A binder for the head-tail adaptor faces a mixed surface. Hydrophobic and aromatic side chains lie across the target's strands, with acidic residues among them and loops and a helical stretch alongside. The chemical problem is to cover the greasy parts while accommodating polar groups that would otherwise be satisfied by water.

The target sequence is: MSTFTILKYDKTGKRNSLGQIIHDFQESSTFDGWIDFLGGEESNAQNAITADSTHIIITFETSLEISISDRVRFKDRDYEVTYVDNPMELDDHLEIFLKAVG

The starting binder, a nanobody, is: EVQLVESGGGVVQPGRSLRLSCAASGFTLSNYFMHWVRQAPGKGLEWIGNIFLSGMTIYNPSLKSLVTISRDDSTNTLYLQMNSLRAEDTAIYYCARDVHYYDDSSGSYKTKYSWGKGTLVTVSS

In silico complex, binder last:
């Protein structure tokens, strides 16, 4: 079981040379879960992988406020959230799909 | 054709153990997230656990001490070992394939499930 950091896009309190407020992904909160490589995708009768997502996180923190606009930091790597699923609508765990920022 | 066929169900006495099988065809089992799920009479679905591509397993905390999920890649078969069975474990047991894909029409990622037909386990004295 590992701990992950949610990054949310928000105002930084800094300004660029044009006086505009700089926005960036900033650390917000953490959650616990398990991460592994993402596999298989149904593309028709063929067993091809066509999704851009690279990893999946499983977590029991079902009240977690995380969306496709957020990023996740783990072991000094940042990941885009591509999808958040409540498997079978059971409200007992979440699947968080990730794409490495590259 | 993708098929999932569960087997190994039946009537079993309380306190006994039972091993369920899920034979997969039309795809390579180890390339997909796989779930075990059950539905007791008159109740909704209950998630038992899943197995990651790496073979790492995650279980519903309420069932963790009673169940073990495993996979045999040489026979393309998923297993559910259940121990110390009780009457409340009476249910139809399903395996499910979890597929993550990009949907061009909606411009978003989604999930889709393929289900087996289920196998009935009845725990009765």
């Amino acid at each position: 079981m590992s701990t992950f950091t949610i990054l949310k896009y928000d105002k930084t309190g800094k300004r660029n040379s044009l006086g505009q407020i700089i926005h960036d992904f900033q650390e917000s909160s953490t959650f616990d879960g398990w991460i592994d490589f993402l596999g298989g995708e149904e593309s028709n009768a063929q067993n091809a992988i066509t999704a851009d997502s690279t990893h999946i996180i499983i977590t029991f923190e079902t009240s977690l406020e995380i969306s496709i606009s957020d990023r996740v930091r783990f072991k000094d790597r940042d990941y885009e959230v591509t999808y958040v699923d409540n498997p079978m609508e059971l409200d007992d765990h979440l699947e968080i799909f990730l794409k490495a920022v590259g | 054709e993708v098929q999932l066929v569960e087997s190994g169900g039946g009537v079993v006495q309380p306190g006994r153990s039972l091993r369920l099988s899920c034979a997969a065809s039309g795809f390579t089992l180890s390339n997909y997230f796989m779930h075990w799920v059950r539905q007791a009479p008159g109740k909704g679905l209950e998630w038992i656990g899943n197995i990651f591509l790496s073979g790492m397993t995650i279980y519903n905390p309420s069932l963790k001490s009673l169940v073990t999920i495993s996979r045999d890649d040489s026979t393309n078969t998923l297993y559910l070992q259940m121990n110390s069975l009780r009457a409340e474990d009476t249910a139809i047991y399903y395996c499910a394939r979890d597929v993550h894909y990009y949907d061009d029409s909606s411009g978003s990622y989604k999930t889709k499930y393929s289900w087996g037909k289920g196998t009935l386990v009845t725990v009765s004295s």

All structures and binding changes here are computational predictions, not observations. Residues are numbered sequentially along each chain, not by an antibody scheme. Each round makes one mutation in the reference, the best design so far.

Round 1 changes Tyr113 to Ile in CDR3, the binder's third binding loop. The tyrosine hydrogen-bonds to target Asp85 and rests against Pro87 and Met88. If the binder takes on this mutation, its engagement is predicted to be impaired. Isoleucine keeps only the Met88 contact, probably because it lacks the ring's reach and has no hydroxyl to offer. Tyr113 stays.

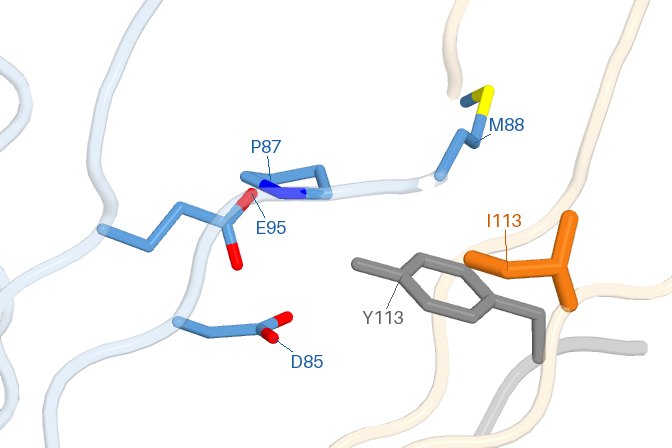
Tyr113 to Ile near target Asp85, Pro87 and Met88, with the old side chain gray, the new one orange and target residues blue. Only one of the repeated predictions is pictured each time, with dashes for its possible hydrogen bonds; only those that persist from model to model count as bonds in the text.

Round 2 changes Tyr109 to His, also in CDR3, where the tyrosine hydrogen-bonds to target Asp52 and lies against Thr82 and Tyr83. With histidine, the binder is predicted to grip about the same. The smaller ring keeps the packing but loses the hydrogen bond, suggesting that this bond adds little. A tie leaves the reference unchanged.

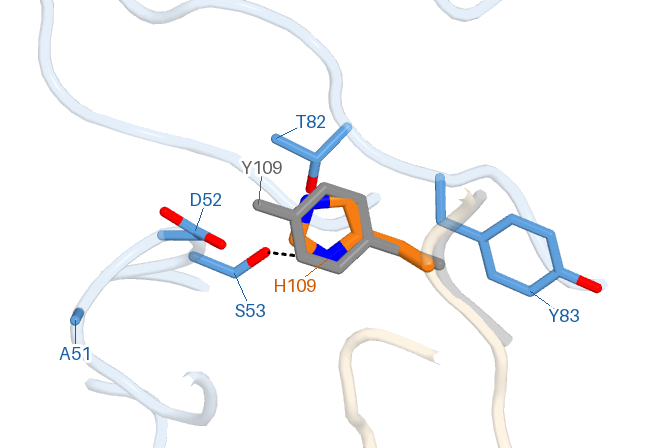
Tyr109 to His, with target Asp52, Thr82 and Tyr83.

Round 3 changes Asn50 to Val in CDR2, replacing a residue that only grazes target Ile58. The binder bearing valine is expected to engage about as tightly as the reference. Valine finds no lasting partner, while binder Tyr109 settles against target Asp52. There was apparently little to lose, and Asn50 stays.

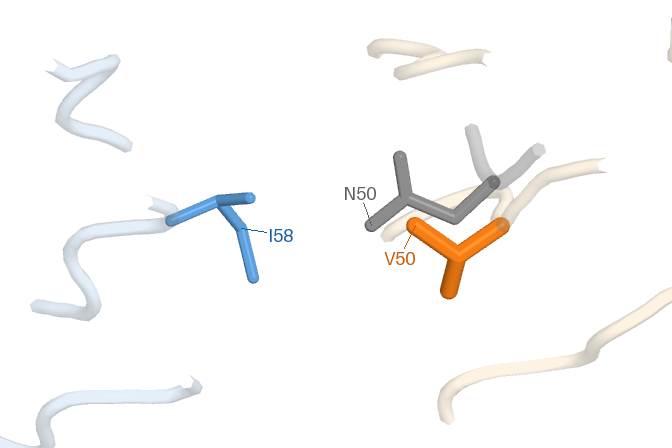
Asn50 to Val, beside target Ile58.

Round 4 changes Tyr109 to Trp, again replacing the ring that meets target Asp52, Thr82 and Tyr83. With this mutation, predicted engagement is enhanced. Tryptophan hydrogen-bonds to Asp52 and spreads across Ala48, Ile49, Asp52 and Tyr83, so its larger ring plausibly bridges helix and strand better. In CDR1, binder Thr28 and Asn31 also gain hydrogen bonds to target Gln46. This design becomes the reference.

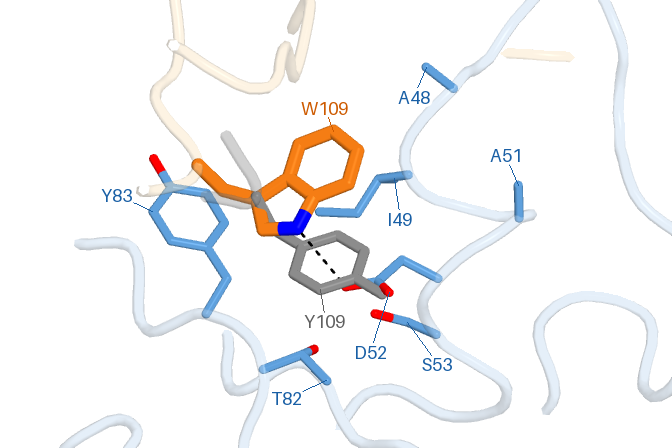
Tyr109 to Trp, among target Ala48, Ile49, Asp52 and Tyr83.

Round 5 changes Trp109 to Met, removing the ring that spans target Ala48, Ile49, Asp52 and Tyr83. With methionine, the modelled binder grips far worse. Of those partners only Ile49 and Tyr83 remain, and binder Thr28 and Asn31 let go of target Gln46. A flexible chain seems a poor substitute for a broad, flat ring.

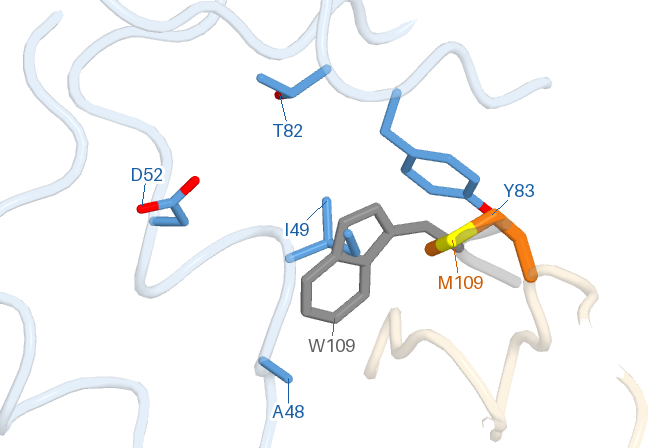
Trp109 to Met, with target Ala48, Ile49, Asp52 and Tyr83.

Round 6 changes Asn31 to Ser. The asparagine touches and hydrogen-bonds to target Gln46, while its backbone bonds to Asn47. The binder bearing serine is predicted to engage far less tightly than the reference. Serine holds no stable contact, and binder Thr28 and Tyr32 lose their bonds to Gln46, which suggests that this whole stretch of CDR1 loosens.

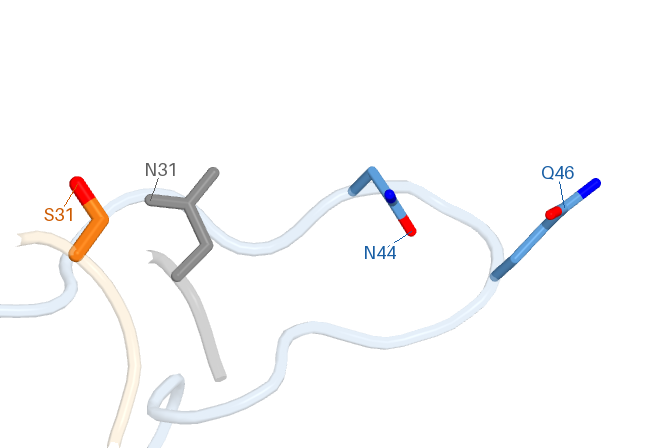
Asn31 to Ser, near target Asn44 and Gln46.

Round 7 changes Trp109 to Leu, at the bridge between the target's helix and Tyr83. If the binder takes on leucine, its engagement is expected to be severely impaired. Leucine touches target Ile49, Thr82 and Tyr83 but misses Ala48 and Asp52, and binder Thr28 and Asn31 again release Gln46. Hydrophobicity alone appears insufficient here.

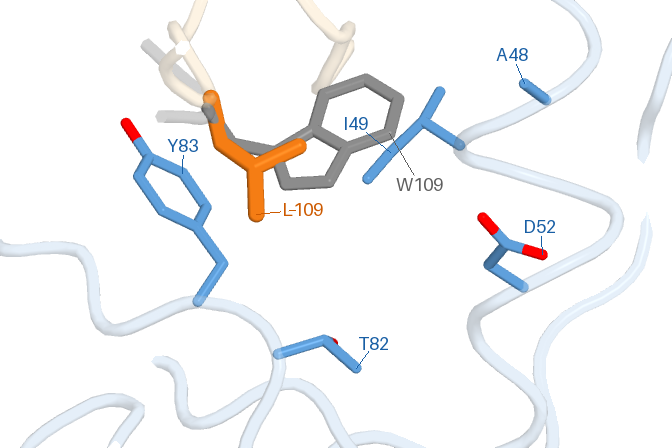
Trp109 to Leu, with target Ile49, Asp52, Thr82 and Tyr83.

Round 8 repeats Tyr113 to Ile, now in the Trp109 reference, where the tyrosine lies against target Met88 and hydrogen-bonds to its backbone. With isoleucine, the computed grip is far worse. The new residue merely brushes Met88, and the bonds from binder Thr28 and Asn31 to target Gln46 disappear. The penalty may exceed that of round 1 because this reference has those extra contacts to lose.

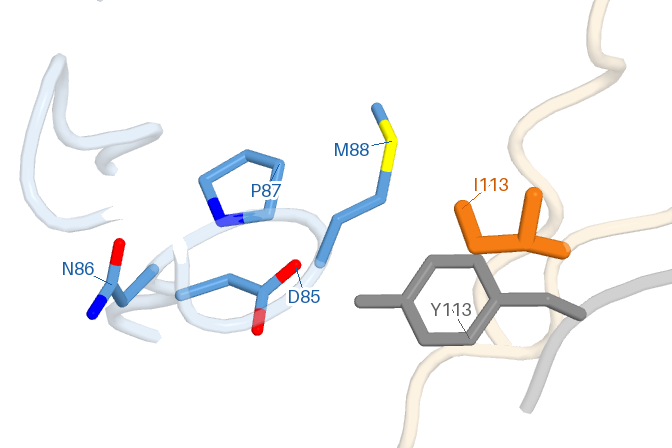
Tyr113 to Ile, beside target Asp85, Asn86, Pro87 and Met88.

Round 9 changes Phe33 to Leu in CDR1. The phenylalanine sits on a hydrophobic patch formed by target Leu38, Ile56 and Phe97. The binder bearing leucine is predicted to engage much less tightly than the reference. Leucine meets target Ile58 instead, and the binder shifts position, gaining CDR2 contacts while Thr28 and Asn31 lose target Gln46. The ring probably helps seat the whole binder.

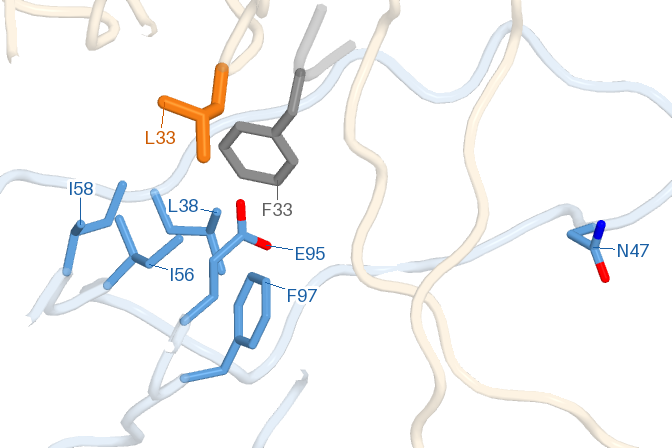
Phe33 to Leu, among target Leu38, Ile56, Ile58 and Phe97.

Round 10 changes Tyr113 to Asp, replacing the ring that packs and bonds with target Met88. If the binder adopts aspartate, its modelled engagement is greatly impaired. Aspartate still touches Met88 but loses the hydrogen bond, and the same Gln46 contacts go. As with isoleucine, lost reach is a likely cause, perhaps compounded by a negative charge near target Asp85.

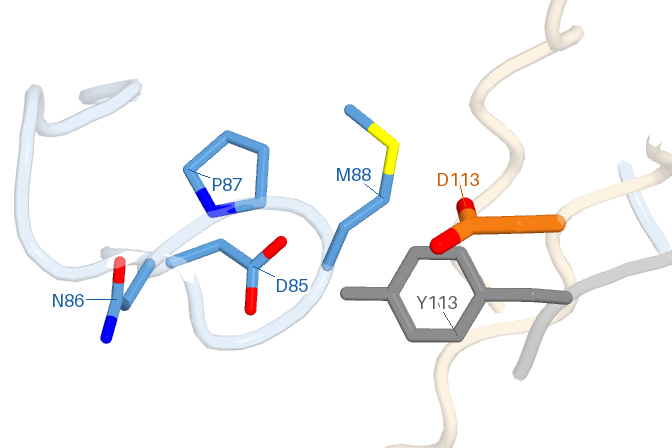
Tyr113 to Asp, with target Asp85, Pro87 and Met88.

Round 11 changes Asn31 to Tyr, where the asparagine bonds to target Gln46 and Asn47. With tyrosine, the binder is expected to grip about the same. The ring lies along target Glu42, Ser43 and Gln46, and the backbone bond to Asn47 survives. New packing may offset the lost side-chain bond. The reference keeps Asn31.

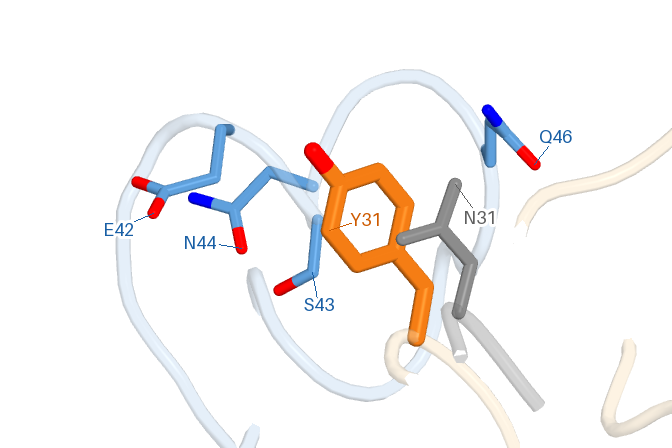
Asn31 to Tyr, near target Glu42, Ser43 and Gln46.

Round 12 changes Asp98 to Pro in CDR3. The aspartate sits close to target Asp85 and Glu95, which share its negative charge. The binder bearing proline is predicted to engage more tightly than the reference. Proline makes no persistent contact, so the gain probably comes from removing repulsion. It might also stiffen the loop, an effect this mutation cannot separate from the loss of charge. Pro98 joins Trp109 in the reference.

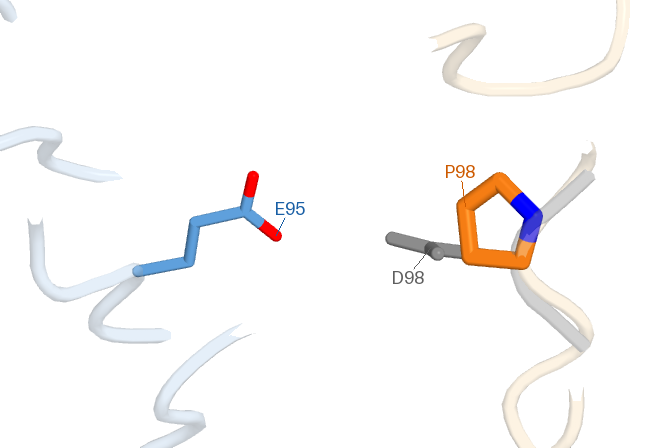
Asp98 to Pro, near target Glu95.

Round 13 changes Asn31 to Asp. In the updated reference, the asparagine's steady contact is its backbone bond to target Asn47. If the binder takes on aspartate, its engagement is predicted to be preserved. That bond persists, presumably because it does not need the side-chain amide. Asn31 stays.

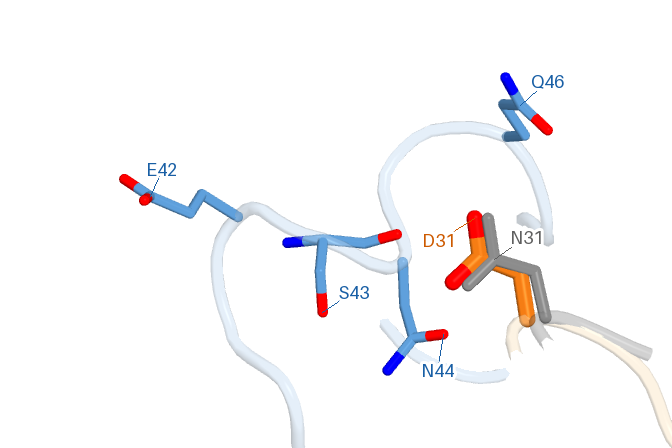
Asn31 to Asp, with target Glu42, Asn44 and Gln46.

Round 14 changes Trp109 to Ser, where the tryptophan covers target Ala48, Ile49, Asp52 and Tyr83. With serine, the modelled binder grips far worse. Serine reaches only Tyr83. No contacts are lost elsewhere, which strengthens the inference that tryptophan's own packing matters.

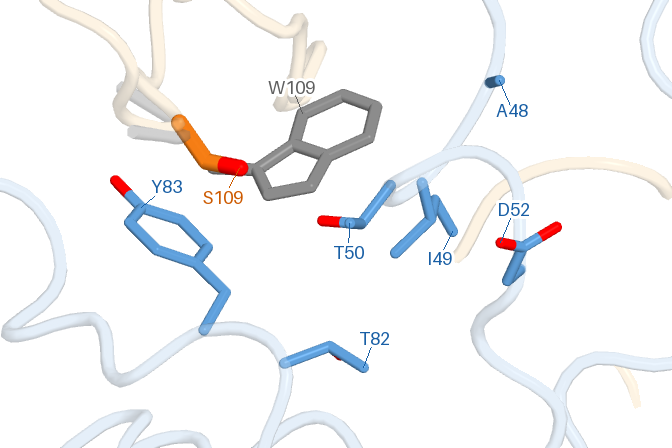
Trp109 to Ser, among target Ala48, Ile49, Asp52 and Tyr83.

Round 15 changes Phe27 to Ser, at a CDR1 position that only skims target Gln46. The binder bearing serine is computed to engage about as tightly as the reference. Serine's contact is equally faint, so this side chain seems peripheral to the interface. The mutation is not carried forward.

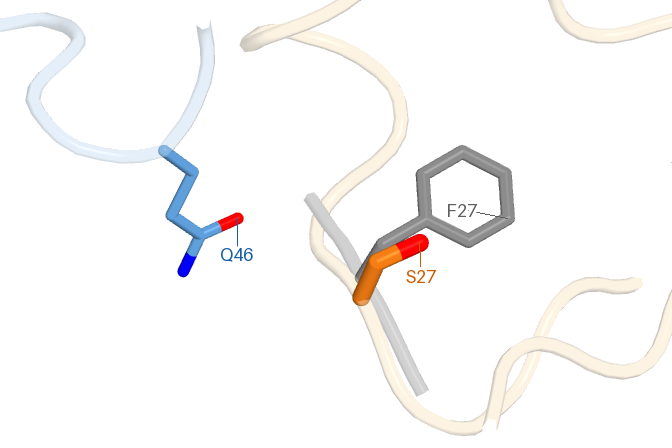
Phe27 to Ser, beside target Gln46.

Round 16 changes Tyr32 to Thr. The tyrosine leans on target Gln46 and hydrogen-bonds to its backbone. If the binder takes on threonine, its engagement is expected to be preserved. Yet threonine has no stable contact with the target, so the contacts do not explain the tie. Tyr32 stays.

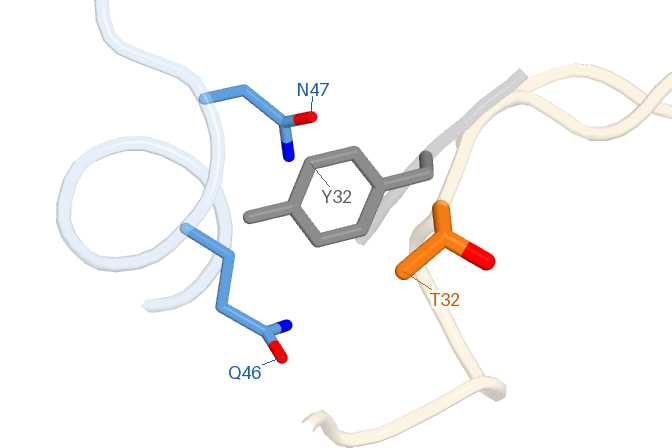
Tyr32 to Thr, with target Gln46 and Asn47.

Round 17 changes Phe52 to Tyr in CDR2, where the ring rests on target Ile56 and Ile58. With tyrosine, the binder is predicted to grip better. The ring keeps both partners and adds packing and a hydrogen bond to target Glu95, while binder Asn50 gains a bond to target His93. The hydroxyl likely satisfies an acid at the edge of the hydrophobic patch without sacrificing any packing. Tyr52 enters the reference.

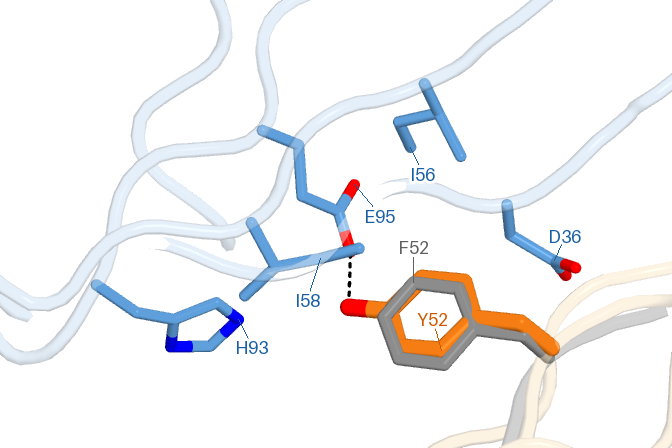
Phe52 to Tyr, among target Ile56, Ile58, His93 and Glu95.

Round 18 changes Phe33 to Tyr, adding a hydroxyl to the ring on target Leu38, Ile56 and Phe97. The binder bearing it is predicted to engage less tightly than the reference. The ring trades Ile56 for Gln46, and binder Thr28 and Asn31 lose their Gln46 bonds, although binder His35 gains one to target Glu95. The hydroxyl may push the ring out of its seat; leucine here also loses Ile56.

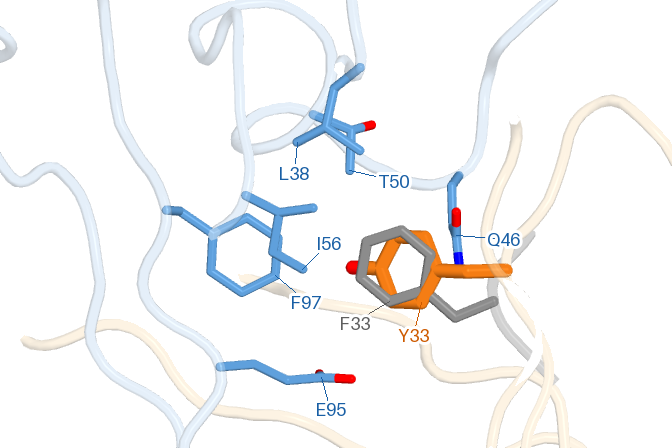
Phe33 to Tyr, with target Leu38, Gln46, Ile56 and Phe97.

Round 19 changes Asn31 to Leu. The asparagine now touches target Asn44 and bonds to Gln46 and, through its backbone, Asn47. With leucine, the computed grip is about the same. Leucine lies against Asn44 and Gln46 and retains the backbone bond, while binder Thr28 adds a bond to Gln46. Every tolerated replacement here keeps the Asn47 bond, which suggests it matters, though why serine loses it is unclear. The reference stands.

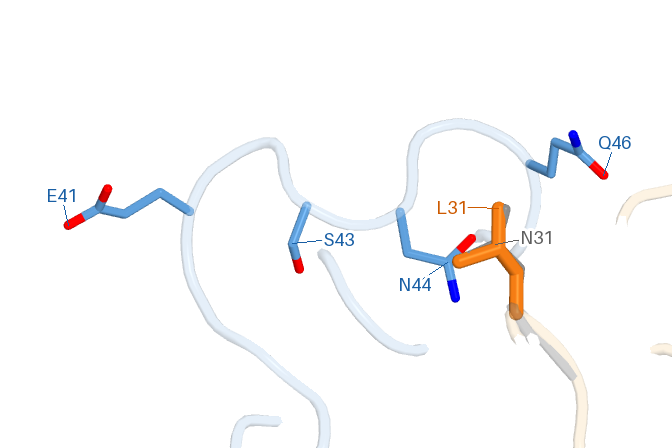
Asn31 to Leu, near target Asn44 and Gln46.

The best design overall combines Tyr109 to Trp, Asp98 to Pro and Phe52 to Tyr. It is predicted to bind far better than the start, and its interface is modelled with confidence.

Its sequence is: EVQLVESGGGVVQPGRSLRLSCAASGFTLSNYFMHWVRQAPGKGLEWIGNIYLSGMTIYNPSLKSLVTISRDDSTNTLYLQMNSLRAEDTAIYYCARPVHYYDDSSGSWKTKYSWGKGTLVTVSS

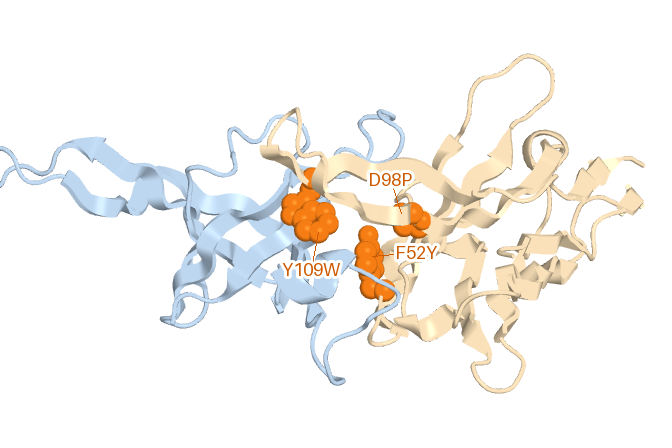
The final complex, with the target pale blue, the binder pale orange and the side chains that differ from the start as orange spheres.

The predictions favor a binder built around aromatic residues, each suited to its surroundings. Binder position 109 does best with tryptophan, spanning the target's helix and Tyr83. Position 33 prefers phenylalanine on target Leu38, Ile56 and Phe97, whereas positions 52 and 113 favor tyrosine, which can both pack and hydrogen-bond, to target Glu95 and the Met88 backbone respectively. Uncharged proline is preferred to aspartate at 98. Binder framework residues Val37, Leu45, Trp47 and Trp115 also cover target loops around Phe60, Met88 and Leu90, although their preferences are untested.

There is more freedom at binder positions 27 and 32, and at 31 provided its backbone still reaches target Asn47. The predictions argue against serine at 31, non-aromatic replacements at 33, 109 or 113, an added hydroxyl at 33, and negative charge facing target Asp85 and Glu95.